The target is the DNA mismatch repair protein MutT.

Target sequence: MPIPDFIVEIRRKIGTDPLWLPGVKAAVTRENQGTEVLLVQRADNGKWTLPAGILEPGEEPAVGCMREVLEETGIEARVTKLAGIATTDLMVYPNGDQAQYLDIIFALEYFSGTAHVADDENLAVQWSKVDDLPADCPPKHRRAIEWALDNSPAPKFVT

Starting minibinder: SLEAEEELLAELEEMVERFIRIVERYLKWYDFDIDDPKFQELYKKMFKTFLKVVEKRIEEFKAQ

Modelled complex:
Amino acid sequence: MPIPDFIVEIRRKIGTDPLWLPGVKAAVTRENQGTEVLLVQRADNGKWTLPAGILEPGEEPAVGCMREVLEETGIEARVTKLAGIATTDLMVYPNGDQAQYLDIIFALEYFSGTAHVADDENLAVQWSKVDDLPADCPPKHRRAIEWALDNSPAPKFVT
Amino acid sequence: SLEAEEELLAELEEMVERFIRIVERYLKWYDFDIDDPKFQELYKKMFKTFLKVVEKRIEEFKAQ
Repeated sequence: MPIPDFIVEIRRKIGTDPLWLPGVKAAVTRENQGTEVLLVQRADNGKWTLPAGILEPGEEPAVGCMREVLEETGIEARVTKLAGIATTDLMVYPNGDQAQYLDIIFALEYFSGTAHVADDENLAVQWSKVDDLPADCPPKHRRAIEWALDNSPAPKFVT
Repeated sequence: SLEAEEELLAELEEMVERFIRIVERYLKWYDFDIDDPKFQELYKKMFKTFLKVVEKRIEEFKAQ
């Protein structure tokens, strides 16, 4: 996962101390003999996850979400709703850096492009049937997909 | 066909080049010495995943 320049600057000042950062998850779907969702396979752990990233300062969440999808997969997608908001677990990176994210989850509809590895962070990209997700897709990514597919227009949240 | 095999080889070369760039990015991102045991452990996981991706692509080619 790329570290934005503004985070690099912050780390020079605070070291590995915990950061609270805004992040987005993109549940991009298409219809292809059933509903499929766009997944990326992370190089660092081999897990199949939603496209995701850190918002840049001043960036609108929906804009950043579509940017991350395009950057990671080459797919152009359009936000259809705010699926929900949550938090991630505390992340402790191999170098000791600590971060936890506000997790802003969007539902998006496929617009154009052919899914492929478009960055230097993921090893694979695929469309997966939502009723047959990879076993190693993490629980919070599965939940994000469920929220995105929910019929209600209201965003989900944890109470 | 020979053309299809040449296209696969080019694709595999691109996959290797990308994997090398990914490794270099993680070295820089985490500020690891290449000899750091934590990086060596990370690299082993990354390489194992990469091999599965390569195997899948070769299997797809054979199924055509």

Every structure and outcome here is computed, and nothing rests on a binding measurement.

In step 1, the Y30F, K38A, T49N, F50H mutant is predicted to bind more avidly than the starting design, and becomes the incumbent. On binder helix 2, T49 lay against target Q41, G46 and L123; N49 keeps G46 and uses its amide to hydrogen-bond to the target's A43 backbone. Binder H50 largely lets go of target L123, which binder V53 picks up. F30 keeps the tyrosine's seat on target Y93, P94 and N95, adding a backbone hydrogen bond to N95, while position 38 stays marginal. The new hydrogen bonds plausibly help, though no substitution is isolated.

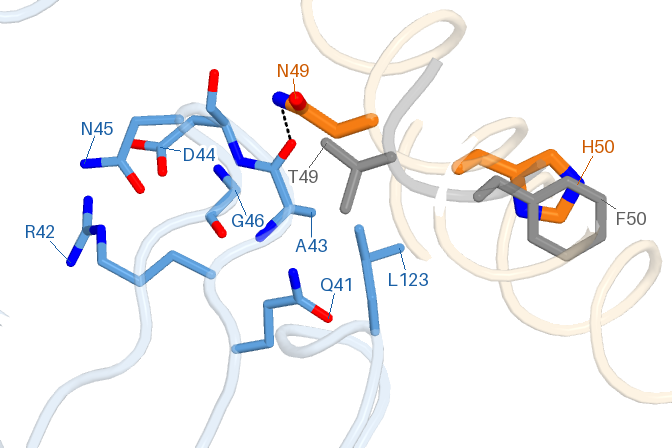
T49N and F50H near target A43, G46 and L123, with old side chains gray, new ones orange and target residues blue. Throughout, dashed lines are the polar contacts of just the one model drawn; some don't hold up in repeat predictions, and the text doesn't count them.

Binding-wise, step 2's L9R, Y26K, F30Y, N49T variant is predicted to be severely impaired. It has no reliable placement, so only the old contacts can be read. The substitutions remove the ring lying against target D44 and reverse both changes that brought new hydrogen bonds. Binder L9 had no consistent contact.

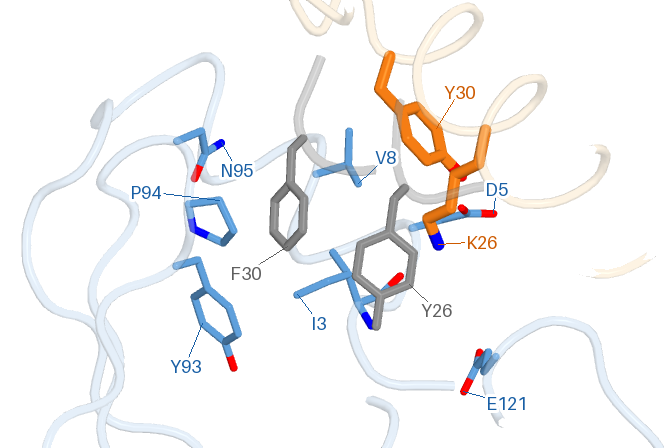
F30Y and Y26K laid onto the incumbent's pose, with target Y93, P94, N95 and E121.

Were the binder to take on R21I, R25H and F30H, as in step 3, the expected result would be a large loss of binding. The new geometry is uncertain, but isoleucine cannot keep R21's salt bridge to target D120, and histidine offers target Y93 and P94 a smaller, more polar ring. Binder R25 was only grazing the target.

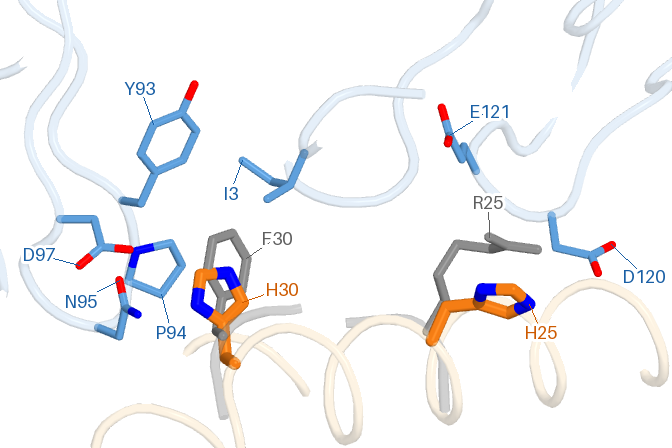
F30H and R25H overlaid on the incumbent's pose, near target Y93, P94, D120 and E121.

Step 4's set of R18G, L42A, N49V and K56E is computed to be strongly unfavorable for binding. No trustworthy complex emerges. Trimming binder R18 and L42 presumably uncovers target V117, D44 and P94, and valine has no side-chain group to hydrogen-bond to target A43. Glycine may also weaken helix 1.

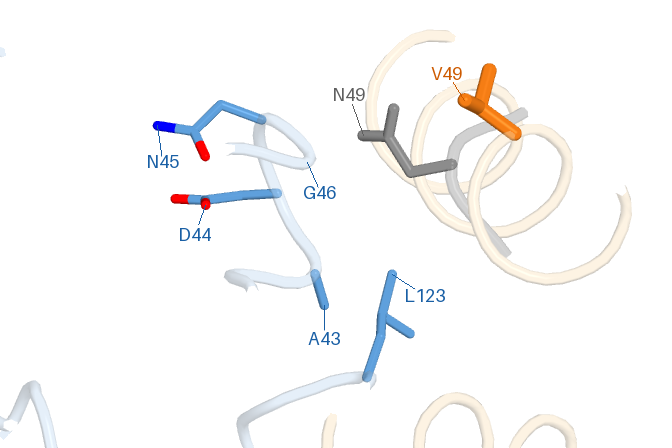
N49V placed on the incumbent's pose, beside target A43, G46 and L123.

Under A38I, M46W and N49L in step 5, predicted affinity moves sharply downward. Binder M46 rested on target A43, the residue whose backbone N49 bonds to. A bulky indole may crowd that loop just as leucine gives up the bond, but the variant's placement is too uncertain to confirm this.

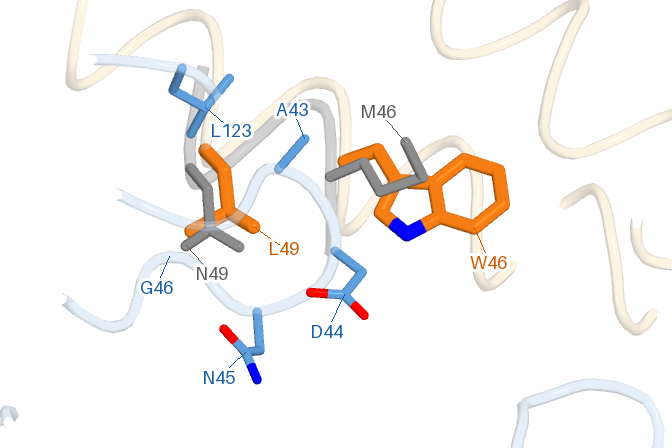
N49L and M46W with target A43, D44, N45 and G46.

The Y26R, F32S, H50F mutant of step 6 is expected to bind less avidly than the incumbent. R26 trades the tyrosine's contact with target D44 for a position near the like-charged target R42, with no salt bridge in compensation. In the binder's loop, the small S32 loses hold of target P94 and N95. Restoring F50 does not restore its close contact with target L123.

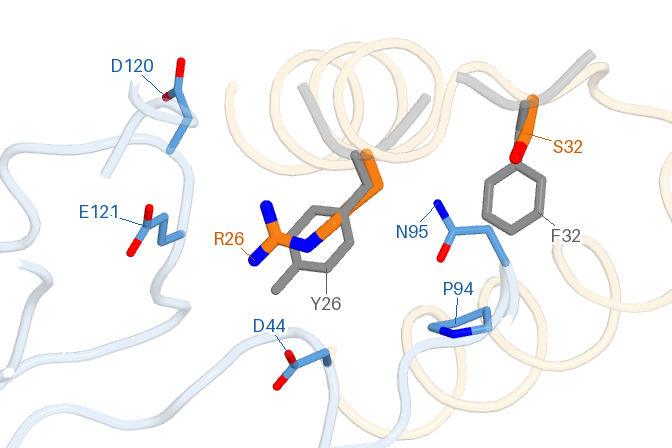
Y26R and F32S with target D44, P94 and N95.

In step 7, predicted binding is improved for the R25K, F32M, K45E variant, which becomes the incumbent. Where R25 only skimmed target D120 and E121, K25 forms a salt bridge to E121. M32 covers target P94 and N95 as phenylalanine did, so a ring seems unnecessary there, and E45 stays at the fringe by target D44 and N45. The salt bridge is the most visible gain, although the three effects cannot be separated.

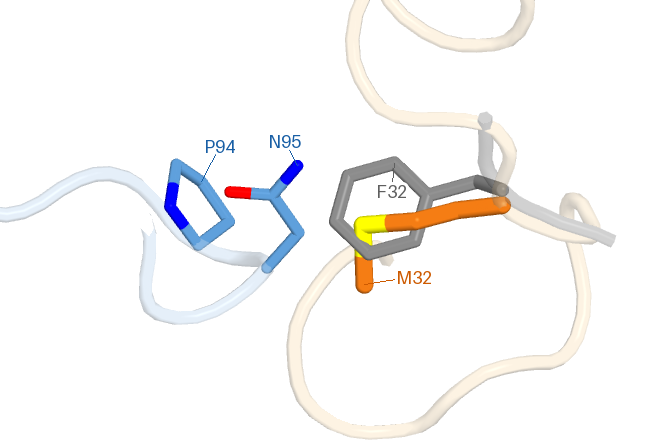
F32M beside target P94 and N95.

Taking on W29L, M32I and M46I in step 8 would bring a large predicted loss of binding. The complex is no longer well defined. Binder W29 spread across target M1, P2 and I3, a surface leucine probably cannot span. The flexible methionines, against target P94 and N95 and against target A43, give way to stiffer, β-branched side chains that may fit less well.

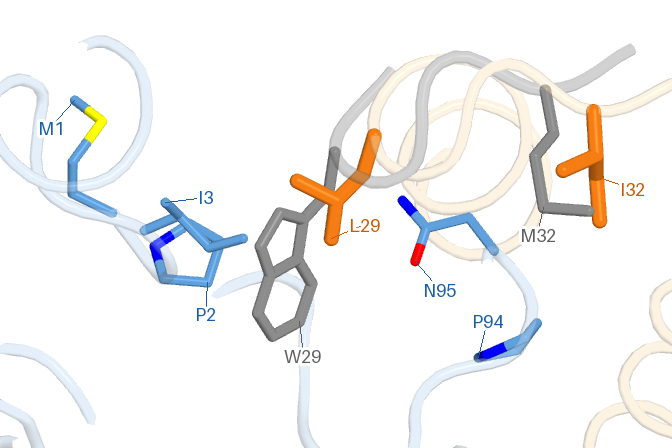
W29L and M32I with target M1, P2, I3, P94 and N95.

Step 9's combination of F30N, L42A and V53I is modelled as highly unfavorable. There is no dependable structure to inspect, but binder F30 and L42 both touched target P94, and shrinking them would strip nonpolar cover from that proline. The subtler change opposite target L123 cannot be judged separately.

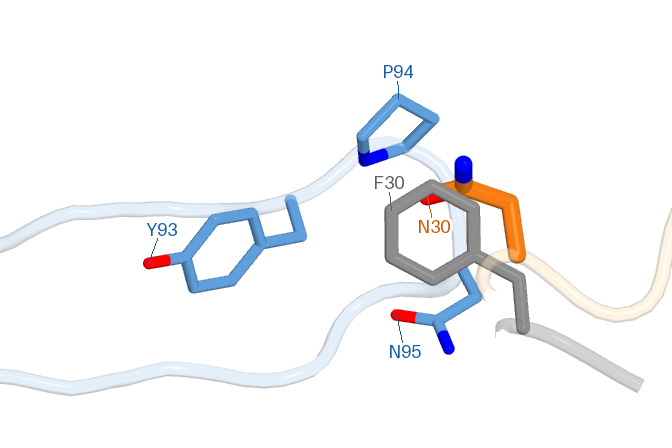
F30N with target Y93, P94 and N95.

With M15R, Y26K, F30Y and N49T in step 10, computed affinity moves downward. Several contacts look attractive: R15 hydrogen-bonds to the backbone of target L123, K26 pairs with target D44, and Y30 keeps everything F30 had. T49, however, exchanges the bond to target A43 for contact with target Q41 and L123. That may be the cost, though the contacts alone do not settle it.

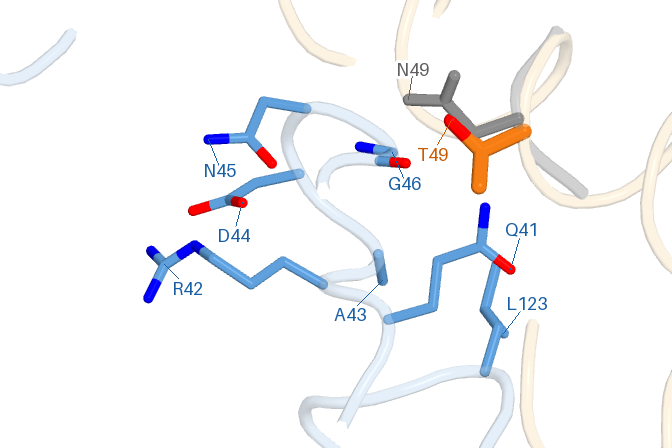
N49T among target Q41, A43, G46 and L123.

Step 11's I22H, F30N, M46W mutant is predicted to bind far less avidly than the incumbent. Binder I22 sat between target A43, D120 and E121, bridging two loops, and a flat, polar imidazole may fill that space poorly. F30N and M46W have each appeared in a losing set already, and without a credible pose the blame stays shared.

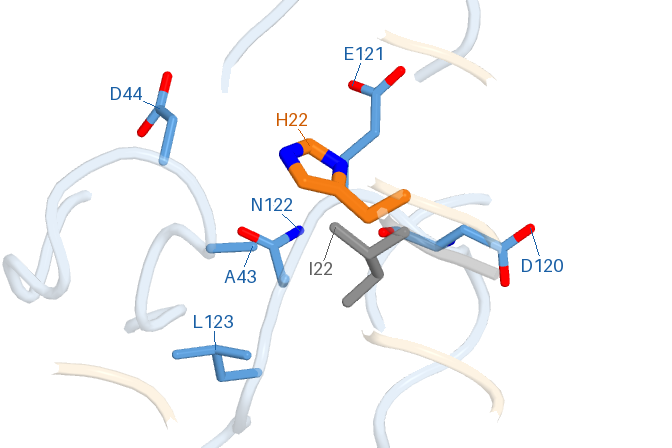
I22H with target A43, D120, E121 and L123.

As for binding, the R21L, E45T, K56Q variant of step 12 is computed to be badly impaired. L21 cannot replace the arginine's salt bridge to target D120. Binder K25 also loses its bridge to target E121, and binder N49 its bond to target A43. Positions 45 and 56 made only glancing contact to begin with, so the lost polar links are the likelier explanation.

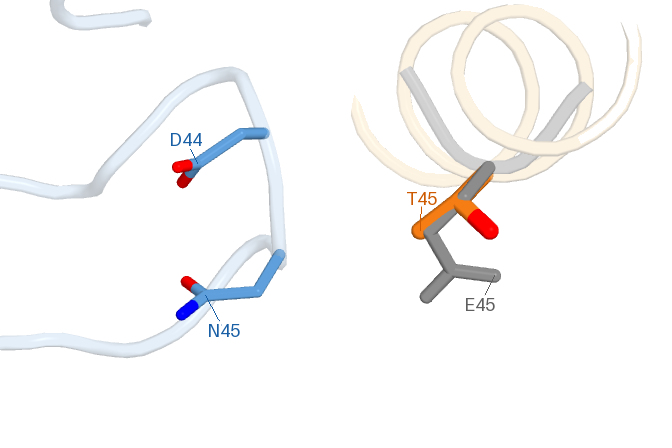
E45T beside target D44 and N45.

Were the incumbent to adopt R21A, W29Y, M32L and E45D in step 13, a large loss of binding would be expected. Again the salt bridge to target D120 and the hydrogen bond to target A43 disappear. The smaller Y29 reaches target P2 and I3 but not M1, whereas L32 preserves the methionine's contacts and D45 remains peripheral. The losses shared with step 12 suggest that binder R21 matters.

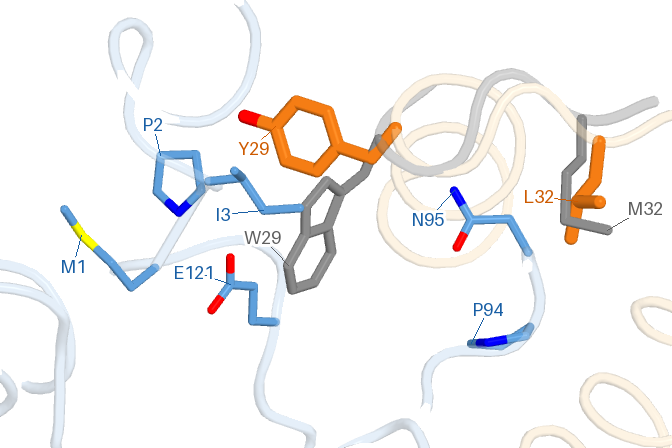
W29Y and M32L with target M1, P2, I3, P94 and N95.

In step 14, R21W, K25N and E45K together are predicted to be very unfavorable. W21 and N25 both lie against target D120, but neither is charged, so the salt bridges to target D120 and E121 are gone. K45 hardly reaches the target. Simply covering this acidic loop seems a poor replacement for pairing with its charges.

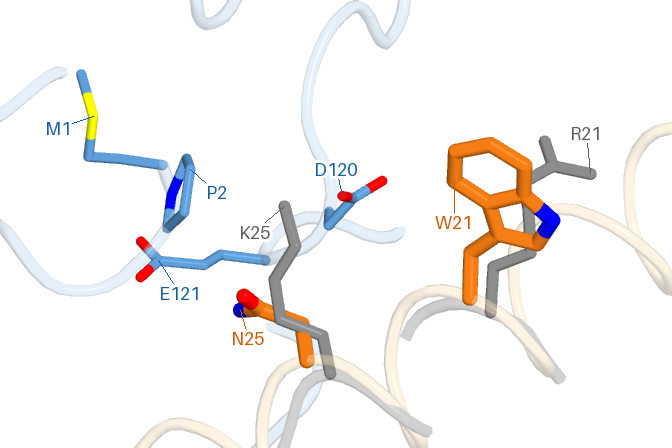
K25N and R21W with target D120 and E121.

Under step 15's R18Y, F30D and K56Q, modelled affinity falls steeply. The binder cannot be positioned with confidence. Aspartate would put a charge, costly to strip of water, where binder F30 met target Y93 and P94. The contact between binder R18 and target V117 is also at risk.

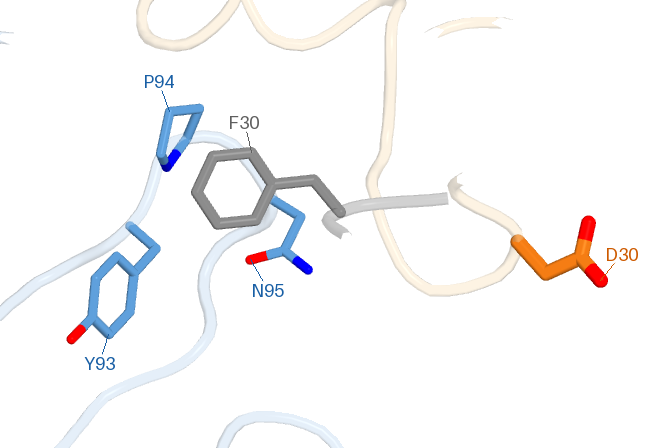
F30D set onto the incumbent's pose, with target Y93, P94 and N95.

The W29D, E45Q, V53A mutant in step 16 is expected to bind much less avidly than the incumbent. Of the tryptophan's partners, D29 retains only target I3, and it brings a negative charge near target E121. A53 is too short to do more than brush target L123, and Q45 stays marginal. Extra contacts from binder K25 apparently cannot offset the lost nonpolar surface and the repulsion.

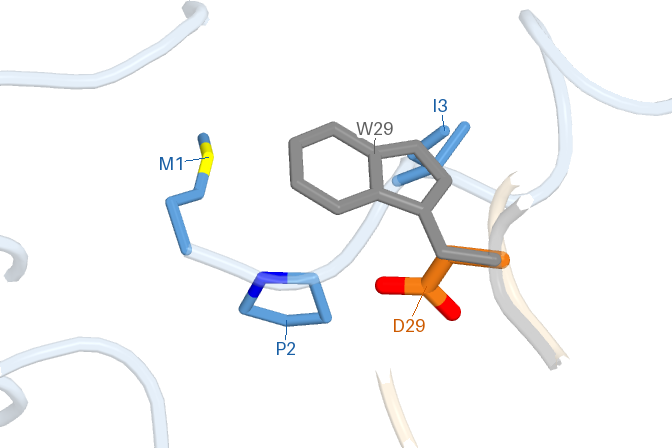
W29D with target M1, P2 and I3.

Predicted binding is greatly impaired in step 17's Y26L, N49D, K56D variant. L26 loses touch with target D44, and D56 has no lasting partner. D49 still sits on target G46 but loses the bond to the target's A43 backbone, perhaps because a carboxylate cannot donate a hydrogen bond as an amide can. Binder W29 also slips off target P2.

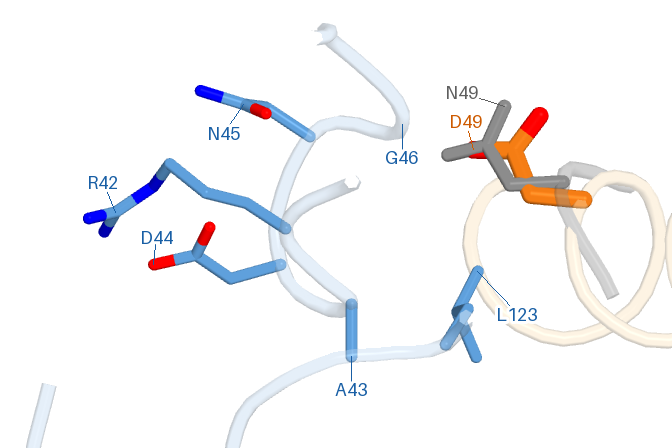
N49D with target A43, D44 and G46.

Adopting I20K, Y26K and K52N in step 18 would give a predicted improvement in binding, and this variant becomes the incumbent. K26 turns the tyrosine's contact with target D44 into a salt bridge, which may outweigh its closeness to target R42. Elsewhere, binder R18 bonds to the target's V117 backbone and binder W29 and A38 gain target P4 and P94 respectively, while binder M46 leaves target A43. K20 and N52 make no steady contact, yet could act indirectly. Y26K cannot take sole credit, especially as it also appeared in two losing sets.

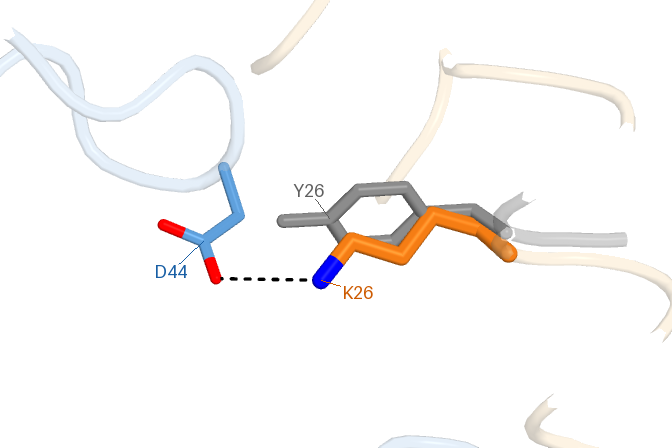
Y26K beside target D44.

Step 19's L2K, F30Y, N49T and K62L are computed to be unfavorable for binding, so the incumbent stays. Binder positions 2 and 62 are off the interface, and Y30 matches the contacts of F30. T49 touches target G46 and L123 but lacks the bond to target A43. F30Y and N49T have now lost together three times, and the contacts point more toward position 49 without isolating it.

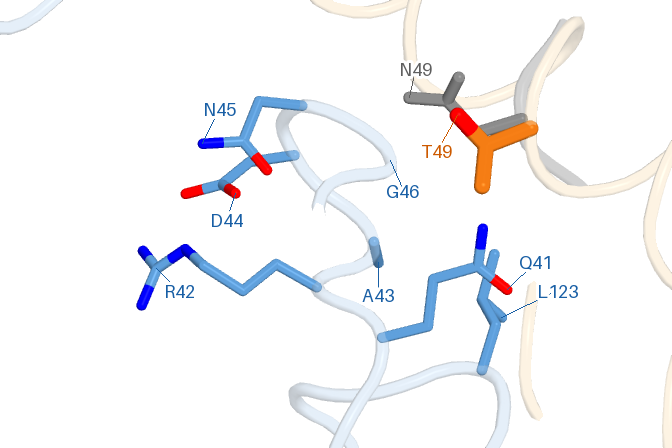
N49T with target A43, G46 and L123.

The best design is the one from step 18, predicted to bind far better than the start. It carries Y30F, K38A, T49N and F50H from step 1, R25K, F32M and K45E from step 7, and I20K, Y26K and K52N.

Final sequence: SLEAEEELLAELEEMVERFKRIVEKKLKWFDMDIDDPAFQELYKEMFKNHLNVVEKRIEEFKAQ

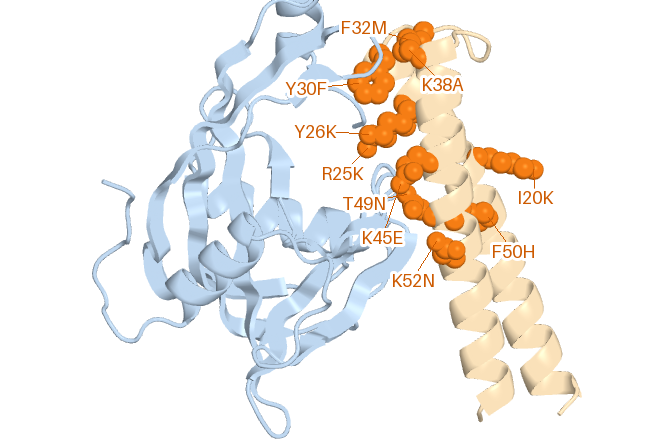
The whole final complex, with the target pale blue, the binder pale orange and side chains that differ from the start as orange spheres.

Against this target, the predictions favor a row of positive side chains on binder helix 1: R18 and R21 for target D120, K25 for target E121, and K26 for target D44. R18 also hydrogen-bonds to the target backbone at V117 and D119, and on helix 2, asparagine is preferred at position 49, where it bonds to the target's A43 backbone.

Around these polar links they favor well-fitted nonpolar side chains. The broad ring of binder W29 covers target P2, I3 and P4, while binder F30, M32, A38 and L42 gather around target P94. Binder I22 sits between target A43 and the acidic loop, and binder V53 rests on target L123.

The predictions disfavor designs that remove the charge at binder position 21, put small or polar residues at 29, 30 or 32, trim 42 or 53 to alanine, place tryptophan at 46, or give up the amide at 49. Because every step changes several residues at once, each of these preferences is an inference from combinations.